# Reshaping an antibody Fv against a translation elongation factor-like protein

Target: MTNGERIGEVTHYYNKISVAVVKLSQDLKVGDSVHFLGRHTDLQQEITSMQIEHQSVTEVTAGDEVAIKVKQRVRRGDSVFKLTEE

Starting design: VH: QVQLVQSGAEVKKPGASVKVSCKASGYTFTDYFMSWVRQAPGQGLEWMGVILNPDLIKYAQKLQGRVTMTTDTSTSTAYMELRSLRSDDTAVYYCARRTHYSFDVWGQGTTVTVSS VL: DIQMTQSPSSLSASVGDRVTITCRASEDVSKYLSWYQQKPGKAPKLLIYAASKLHTGVPSRFSGSGSGTDFTLTISSLQPEDFATYYCQQYSYGITFGQGTKLEIK

Co-folded model of the target and the binder:
């Protein structure tokens, strides 16, 4: 098990609805485990919901910005890693 | 075999600094986070911070401003420097390889004693 | 920070006993919890990650369960080499360890 691949970066955070916008460089799906990491952020969670253009999606391909419900505050510039099972 | 080997014990006076090294072998050094964890005598484990690379470092809030973590990828070595030492910094300092899930490999520990 | 509280702080048991140690998180940590064993003078060793997954080489008498805030480590048949202090550790938001549970053999 490695530290996984960096799959994106947080571009915006909406505090009132606890949503992070992430620019993806790799695919992501509901049920994946992700790790948000930055100078003020160390958060791991499962992806429970994602939206593109206000519509719920279950899979997103690389190159898109996706809105992800997050359990805790994240910051613009935080790295996002997709975890693999070990 | 995966192994983390730490530098030897240190005795320091209050106000000094200490820098502990942790040499990794048996795996691709840049593929894993490195964390530092300390344990005061008779106490539990206290997380100090994590580093992947110079752009991705997070320190424990309590230690922010006094700790610096670095790596040298050419020698597969991680370093932890703690400055402005106090007597309550007396502890065993461990490096530990962090996966996203856990600390799966630990160094043998480095005893740092801070006494006047 | 998420506080991790272990119970009991210490216990004594006999070889062959079933031993249960609990860990409570102050906030939901989902499945992001690990258990470690530490013997005196030694570094901790990983036993279980993701609440219930056995680390490679860990004997099957060790098991973990729980999700959210309440977690349990179980040793189904205690062996002499299981004398140690056990720590839980959450990794959902930051990193925090429980205070430890010392297991002694009667």
């Amino acid at each position: 098990m490695t530290n996984g691949e960096r799959i994106g970066e947080v571009t915006h955070y909406y505090n009132k609805i606890s949503v992070a916008v992430v620019k993806l460089s790799q695919d992501l799906k509901v049920g994946d485990s992700v790790h948000f990491l930055g100078r003020h952020t160390d958060l791991q969670q499962e992806i429970t919901s994602m939206q593109i253009e206000h519509q719920s999606v279950t899979e997103v391909t690389a190159g898109d910005e996706v809105a992800i419900k997050v359990k805790q505050r994240v910051r613009r510039g935080d790295s996002v890693f997709k975890l693999t099972e070990e | 075999q995966v192994q983390l080997v730490q530098s030897g014990a240190e005795v320091k006076k209050p106000g000094a600094s200490v820098k502990v090294s942790c040499k990794a072998s048996g795996y691709t050094f840049t593929d894993y986070f490195m964390s530092w964890v300390r344990q005061a005598p008779g106490q539990g484990l206290e997380w100090m911070g994590v580093i992947l690379n110079p752009d991705l470092i997070k320190y424990a809030q309590k230690l922010q401003g006094r700790v610096t973590m670095t790596t040298d990828t050419s020698t597969s070595t991680a370093y932890m420097e703690l400055r402005s030492l106090r007597s309550d910094d007396t502890a065993v300092y461990y490096c530990a390889r962090r996966t996203h899930y856990s600390f799966d490999v630990w160094g043998q520990g480095t005893t740092v004693t801070v006494s006047s | 920070d998420i506080q991790m509280t272990q119970s009991p702080s210490s216990l004594s048991a006999s070889v062959g006993d079933r031993v249960t140690i609990t860990c409570r998180a102050s906030e939901d940590v989902s499945k992001y919890l690990s258990w470690y064993q530490q013997k005196p003078g030694k570094a901790p060793k990983l036993l279980i990650y993701a609440a219930s997954k056995l680390h490679t080489g860990v004997p099957s008498r060790f098991s973990g369960s729980g999700s959210g805030t309440d977690f349990t480590l179980t040793i189904s048949s205690l062996q002499p080499e299981d004398f140690a202090t056990y720590y839980c550790q959450q990794y959902s938001y930051g990193i925090t360890f429980g205070q430890g549970t010392k297991l002694e053999i009667k």

The target is a translation elongation factor-like protein from Chloroflexota, possibly one domain of it. The site spans its N-terminus, the strands and loop from Ser33 to Glu46, Lys71 and Gln72, and the tail from Phe81 onward. Binder residues are labelled heavy or light and numbered sequentially along each chain; unlabelled residues are the target's.

Every structure here is a model, and every verdict on binding comes from a predicted interface score, not a measurement.

## 1. Light CDR3

Light Tyr93, which lies against Leu43 and Gln72, changes to Ile. The variant is superior to the start by the score and is carried forward. Isoleucine keeps only the Gln72 packing, while light Ser92 gains a hydrogen bond to Lys71 and heavy Tyr101 reaches Glu85. A smaller side chain may let the loop settle better.

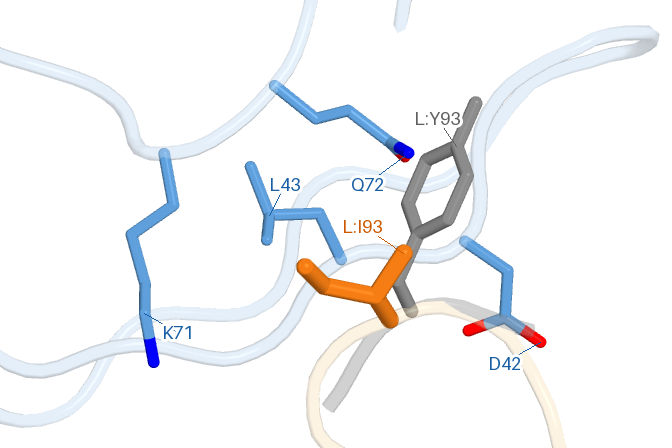
Light Tyr93 to Ile near Leu43, Lys71 and Gln72, with the old side chain gray, the new one orange and target residues blue. These views use one predicted model apiece and draw its polar contacts as dashes; the text counts only contacts that most of the models share.

## 2. Light CDR3

Light Ser92 to Trp replaces a residue that pairs backbones with Gln44 and also hydrogen-bonds to that backbone and Lys71 through its hydroxyl. By the score, this is far inferior. The backbone pairing survives, but the ring merely rests on Lys71, which loses its salt bridge to light Asp28. The spot seems to suit a small polar group.

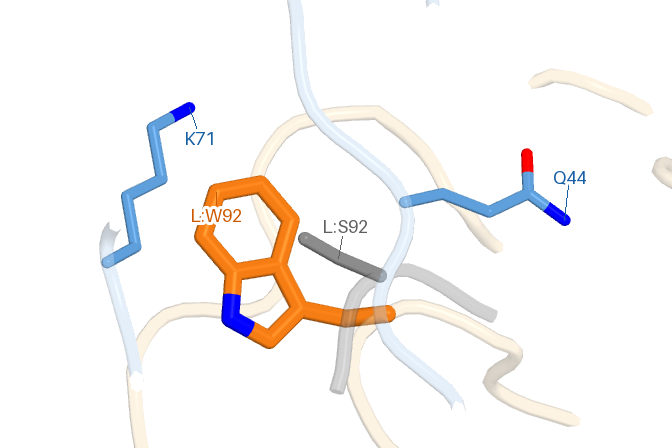
Light Ser92 to Trp, with Gln44 and Lys71.

## 3. Heavy CDR2 and CDR3

This variant combines heavy Leu52 to Ser and heavy Arg98 to Leu. The first residue grazes Asn3; the second forms a salt bridge with Asp42. The pair proves far inferior. Serine finds no lasting partner, and the new leucine bonds to Asn3 only through its backbone. Losing the charge pair is a likely cost, though both changes may contribute.

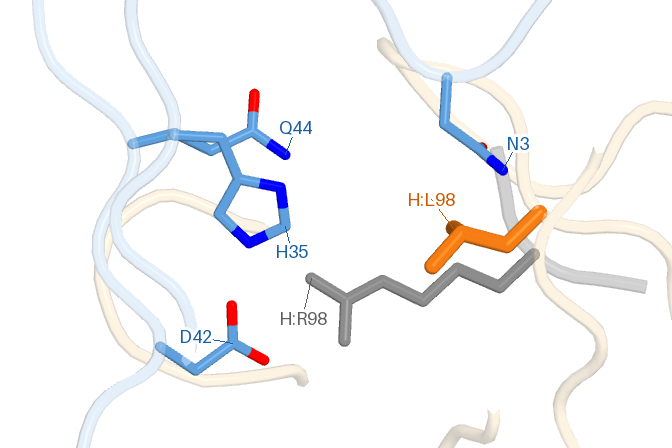
Heavy Arg98 to Leu, with Asn3, His35, Asp42 and Gln44.

## 4. Heavy CDR2 and light CDR1

Heavy Ile57 to Gln alters a residue that brushes Arg39. Light Tyr32 to Leu replaces a ring that lies on Gln44 and Gln45 and bonds to the Glu46 backbone. The score is essentially unchanged, and neither is kept. Glutamine stays peripheral and leucine holds only Gln44, so the ring's other contacts seem dispensable here, unless a new bond from heavy Tyr32 to Thr2 compensates.

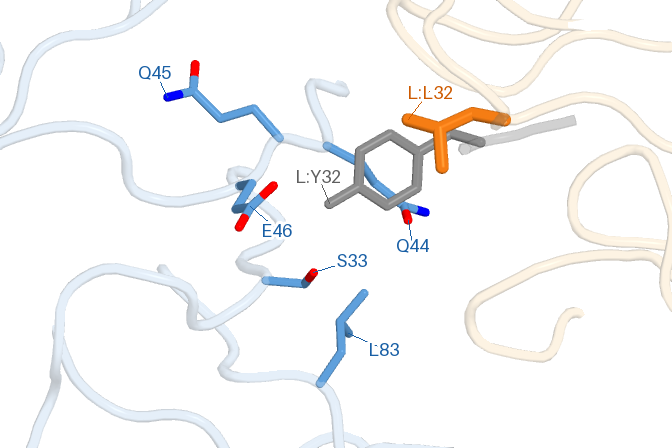
Light Tyr32 to Leu, with Gln44, Gln45 and Glu46.

## 5. Heavy CDR2

Heavy Ile57 to Val comes with heavy Lys58 to Leu. The isoleucine skims Arg39, and the lysine lies along His40, Thr41 and Asp42. The result is superior by the score and becomes the best design so far.

Valine remains marginal, while leucine packs on His40 and Asp42. The loop's contacts shift: heavy Leu56 leaves Leu37 and Phe81, heavy Leu52 meets Leu37 and Gly38, and the heavy Asp55 backbone bonds to Arg39. Lysine made no salt bridge, so an uncharged side chain may fit better, although the changes are not tested separately.

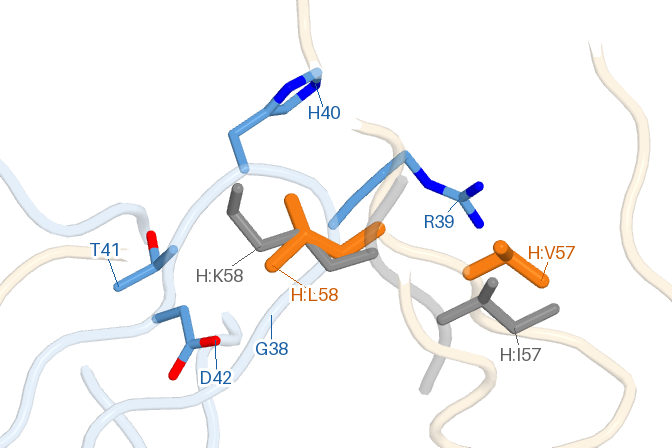
Heavy Lys58 to Leu and heavy Ile57 to Val, with Gly38 through Asp42.

## 6. Heavy CDR3

The changes are heavy Arg98 to Lys, at the Asp42 salt bridge, and heavy Thr99 to Val, in light contact with Asn3. This variant is inferior. Valine packs on Met1 and Thr2, but lysine makes only a backbone bond to Thr2. Positive charge alone does not preserve the bridge, which may need arginine's reach and forked tip.

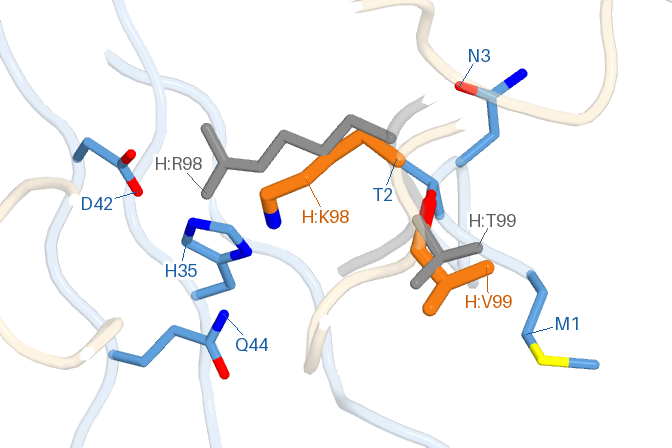
Heavy Arg98 to Lys and heavy Thr99 to Val, with Met1, Thr2, Asn3 and Asp42.

## 7. Heavy CDR2 and light CDR3

Heavy Leu58, resting on His40 and Asp42, changes to Val, and light Ile95, at the fringe of Asp42, to Gln. Together they are far inferior by the score. Glutamine adds nothing, valine only skims the target, and heavy Leu52 and heavy Asp55 lose Gly38 and Arg39, respectively. Valine may simply be too short.

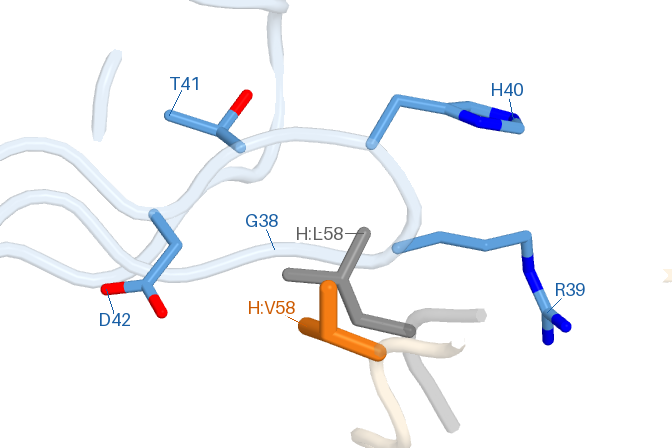
Heavy Leu58 to Val, with Gly38 through Asp42.

## 8. Heavy CDR2 and light CDR3

Heavy Leu58 to Phe is paired with light Ile93 to Phe. The leucine covers His40 and Asp42; the isoleucine now just brushes Asp42, Leu43 and Gln72. The score rates this far inferior. The heavy ring packs on Arg39 and His40, and the light ring on Leu43, Lys71 and Gln72, but neighbouring heavy residues lose Gly38. Either ring could be too bulky.

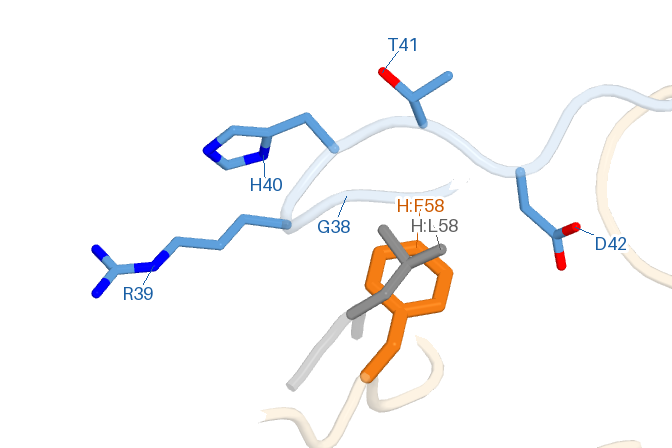
Heavy Leu58 to Phe, with Arg39, His40 and Asp42.

## 9. Light CDR1 and CDR3

Light Lys31, glancing off Ser33 and Glu46, changes to Ile, and light Ser92, bonded to Gln44 and Lys71, to Ala. The combination is inferior. Isoleucine has no stable contact, alanine retains only the backbone pairing, and light CDR1 loses bonds to Glu46 and Lys71. As with tryptophan, the missing hydroxyl is a plausible cause.

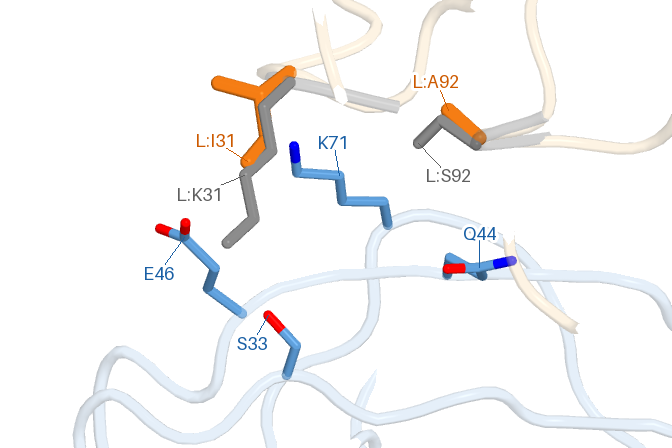
Light Ser92 to Ala and light Lys31 to Ile, with Ser33, Gln44, Glu46 and Lys71.

## 10. Heavy CDR2

Heavy Leu58 to Ala, made alone, trims the side chain lying on His40 and Asp42. It comes out inferior by the score. Alanine hardly reaches the target, heavy Leu52 leaves Leu37 and Gly38, and the bond from heavy Asp55 to Arg39 disappears. The leucine appears to position its neighbours as well as make contacts.

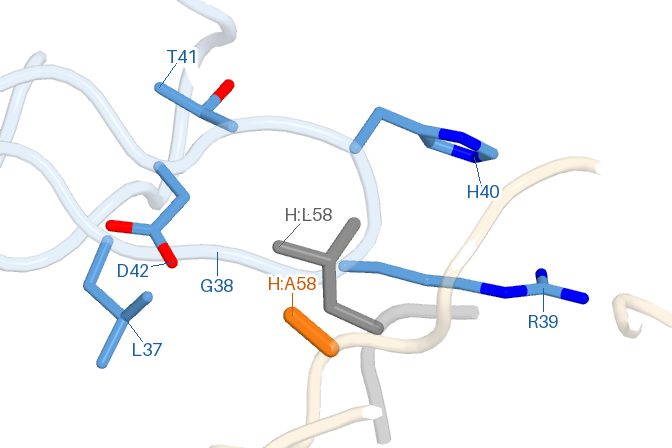
Heavy Leu58 to Ala, with Leu37 through Asp42.

## 11. Heavy CDR2 and light CDR1

Heavy Asp55 to Glu and light Asp28 to Asn affect residues whose backbones bond to Arg39 and Lys71, respectively. This pairing is inferior to the best design so far. Asparagine keeps its bond, but glutamate does not, and heavy CDR2 sheds packing on Leu37, Gly38 and Arg39. That disturbance, or the lost charge near Lys71, could be responsible.

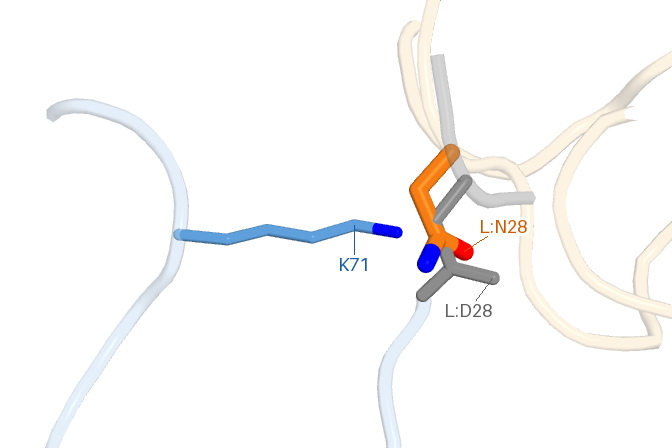
Light Asp28 to Asn, with Lys71.

## 12. Heavy CDR2 and CDR3

Heavy Leu58 to Asn alters the His40 and Asp42 contact. Heavy His100 to Leu replaces a ring that packs among Asn3, His35, Phe81 and Leu83 and hydrogen-bonds to His35. By the score, the variant is inferior. Asparagine bonds to the Gly38 and Thr41 backbones, and the new leucine keeps much of the packing but loses Phe81 and the His35 bond. The new hydrogen bonds apparently do not repay these losses.

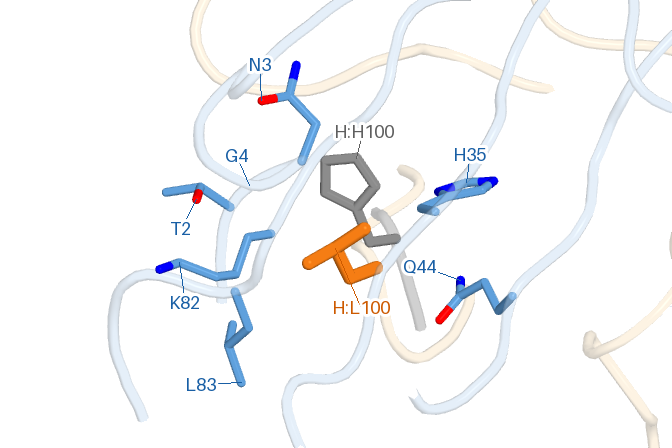
Heavy His100 to Leu, with Asn3, Gly4, His35 and Leu83.

## 13. Heavy CDR2 and light CDR1

Heavy Leu56, lying on Gly38 and Arg39, changes to Thr, and light Ser30, hydrogen-bonded to Glu46, to Tyr. The score is about level, so the best design so far stands. Threonine still meets Arg39, and tyrosine packs on Glu46, which loses its contacts with light Tyr32. Both positions look fairly tolerant.

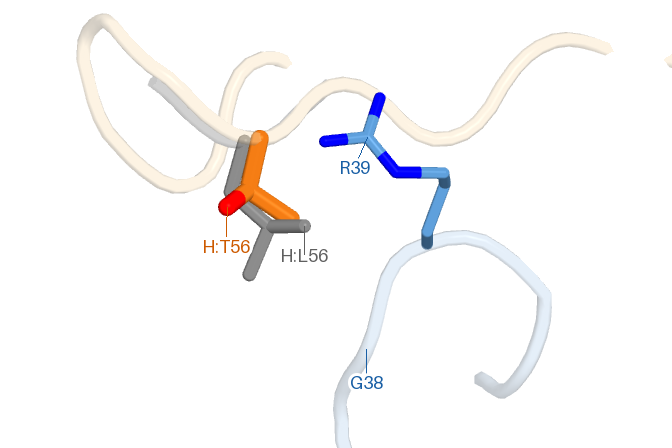
Heavy Leu56 to Thr, with Gly38 and Arg39.

## 14. Heavy CDR3

Heavy Arg98, the salt-bridge partner of Asp42, changes to Pro. The outcome is far inferior. Proline only grazes Asn3, and heavy CDR2 loses contacts with Gly38, Arg39 and His40. Proline may distort the backbone too, but every replacement tried here loses the bridge, suggesting it is an anchor.

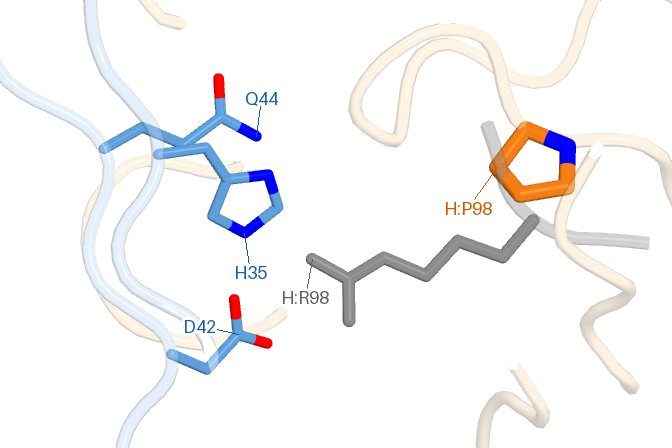
Heavy Arg98 to Pro, with His35, Asp42 and Gln44.

## 15. Heavy CDR1 and CDR2

Heavy Tyr32, which packs on and hydrogen-bonds to Thr2, changes to Phe, while heavy Leu58, on His40 and Asp42, changes to Pro. The score places this variant as inferior. Phenylalanine keeps the packing without the bond, and proline meets Arg39 instead of leucine's partners. Either loss might account for it.

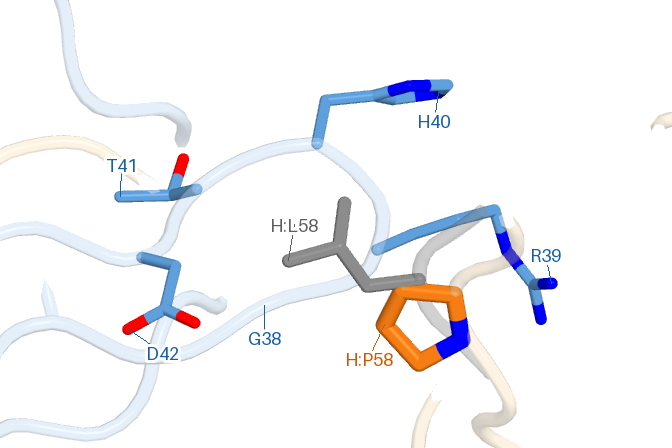
Heavy Leu58 to Pro, with Arg39, His40 and Asp42.

## 16. Heavy and light CDR3

Heavy Tyr101 to Ser replaces a ring that packs on Leu83 and Glu86 and bonds to the Thr84 backbone. Light Gly94 to Asn alters a residue that pairs backbones with Asp42. This variant is superior by the score and is kept. Asparagine preserves the pairing, while serine and the heavy His100 backbone both gain bonds to Asn3. A smaller residue may let heavy CDR3 engage the N-terminus better, though the credit cannot be divided.

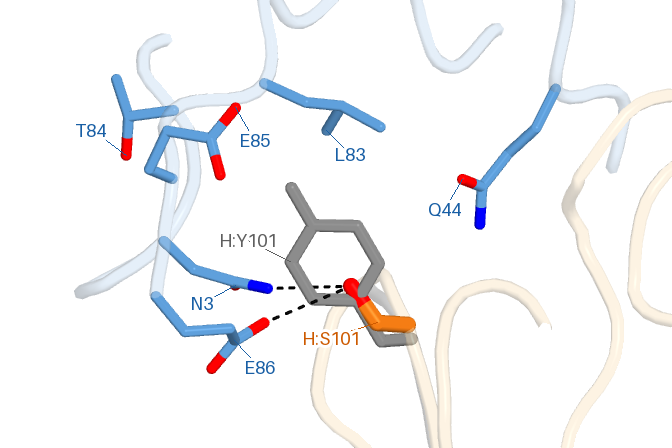
Heavy Tyr101 to Ser, with Asn3, Leu83, Thr84 and Glu86.

## What this target wants

The best design overall is variant 16, far superior to the start by the score, with a confidently predicted interface. It carries heavy Ile57 to Val, heavy Lys58 to Leu, heavy Tyr101 to Ser, light Tyr93 to Ile and light Gly94 to Asn.

Final design: VH: QVQLVQSGAEVKKPGASVKVSCKASGYTFTDYFMSWVRQAPGQGLEWMGVILNPDLVLYAQKLQGRVTMTTDTSTSTAYMELRSLRSDDTAVYYCARRTHSSFDVWGQGTTVTVSS VL: DIQMTQSPSSLSASVGDRVTITCRASEDVSKYLSWYQQKPGKAPKLLIYAASKLHTGVPSRFSGSGSGTDFTLTISSLQPEDFATYYCQQYSINITFGQGTKLEIK

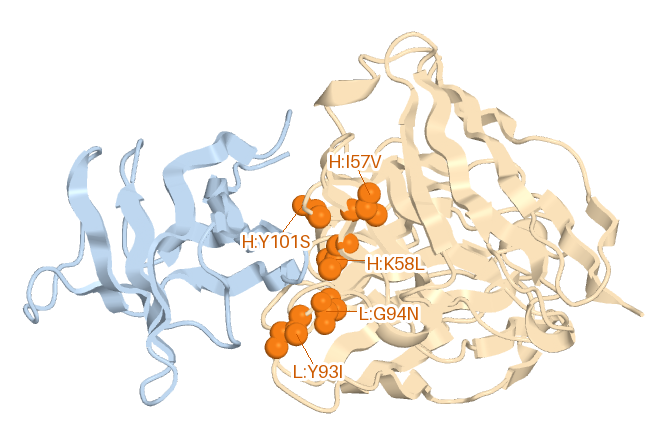
The final complex, with the target pale blue, the binder pale orange and side chains that differ from the start as orange spheres.

The predictions favor an interface built around Asp42 to Gln44. Heavy Arg98 supplies the salt bridge, light Ser92 and light Asn94 pair with the backbone, and the serine's hydroxyl also reaches Lys71. Heavy position 58 suits a medium-sized aliphatic side chain, leucine, against His40 and Asp42, and light position 93 prefers isoleucine to tyrosine. With less certainty, because they were tested only in pairs, the predictions favor histidine at heavy 100 against His35 and a small polar residue at heavy 101 beside Asn3.

They argue against replacing heavy Arg98, even with lysine, removing the hydroxyl of light Ser92, shortening heavy Leu58, or putting large rings at heavy 58 or light 92 and 93. Heavy 56 and 57 and light 30 and 32 appear more forgiving.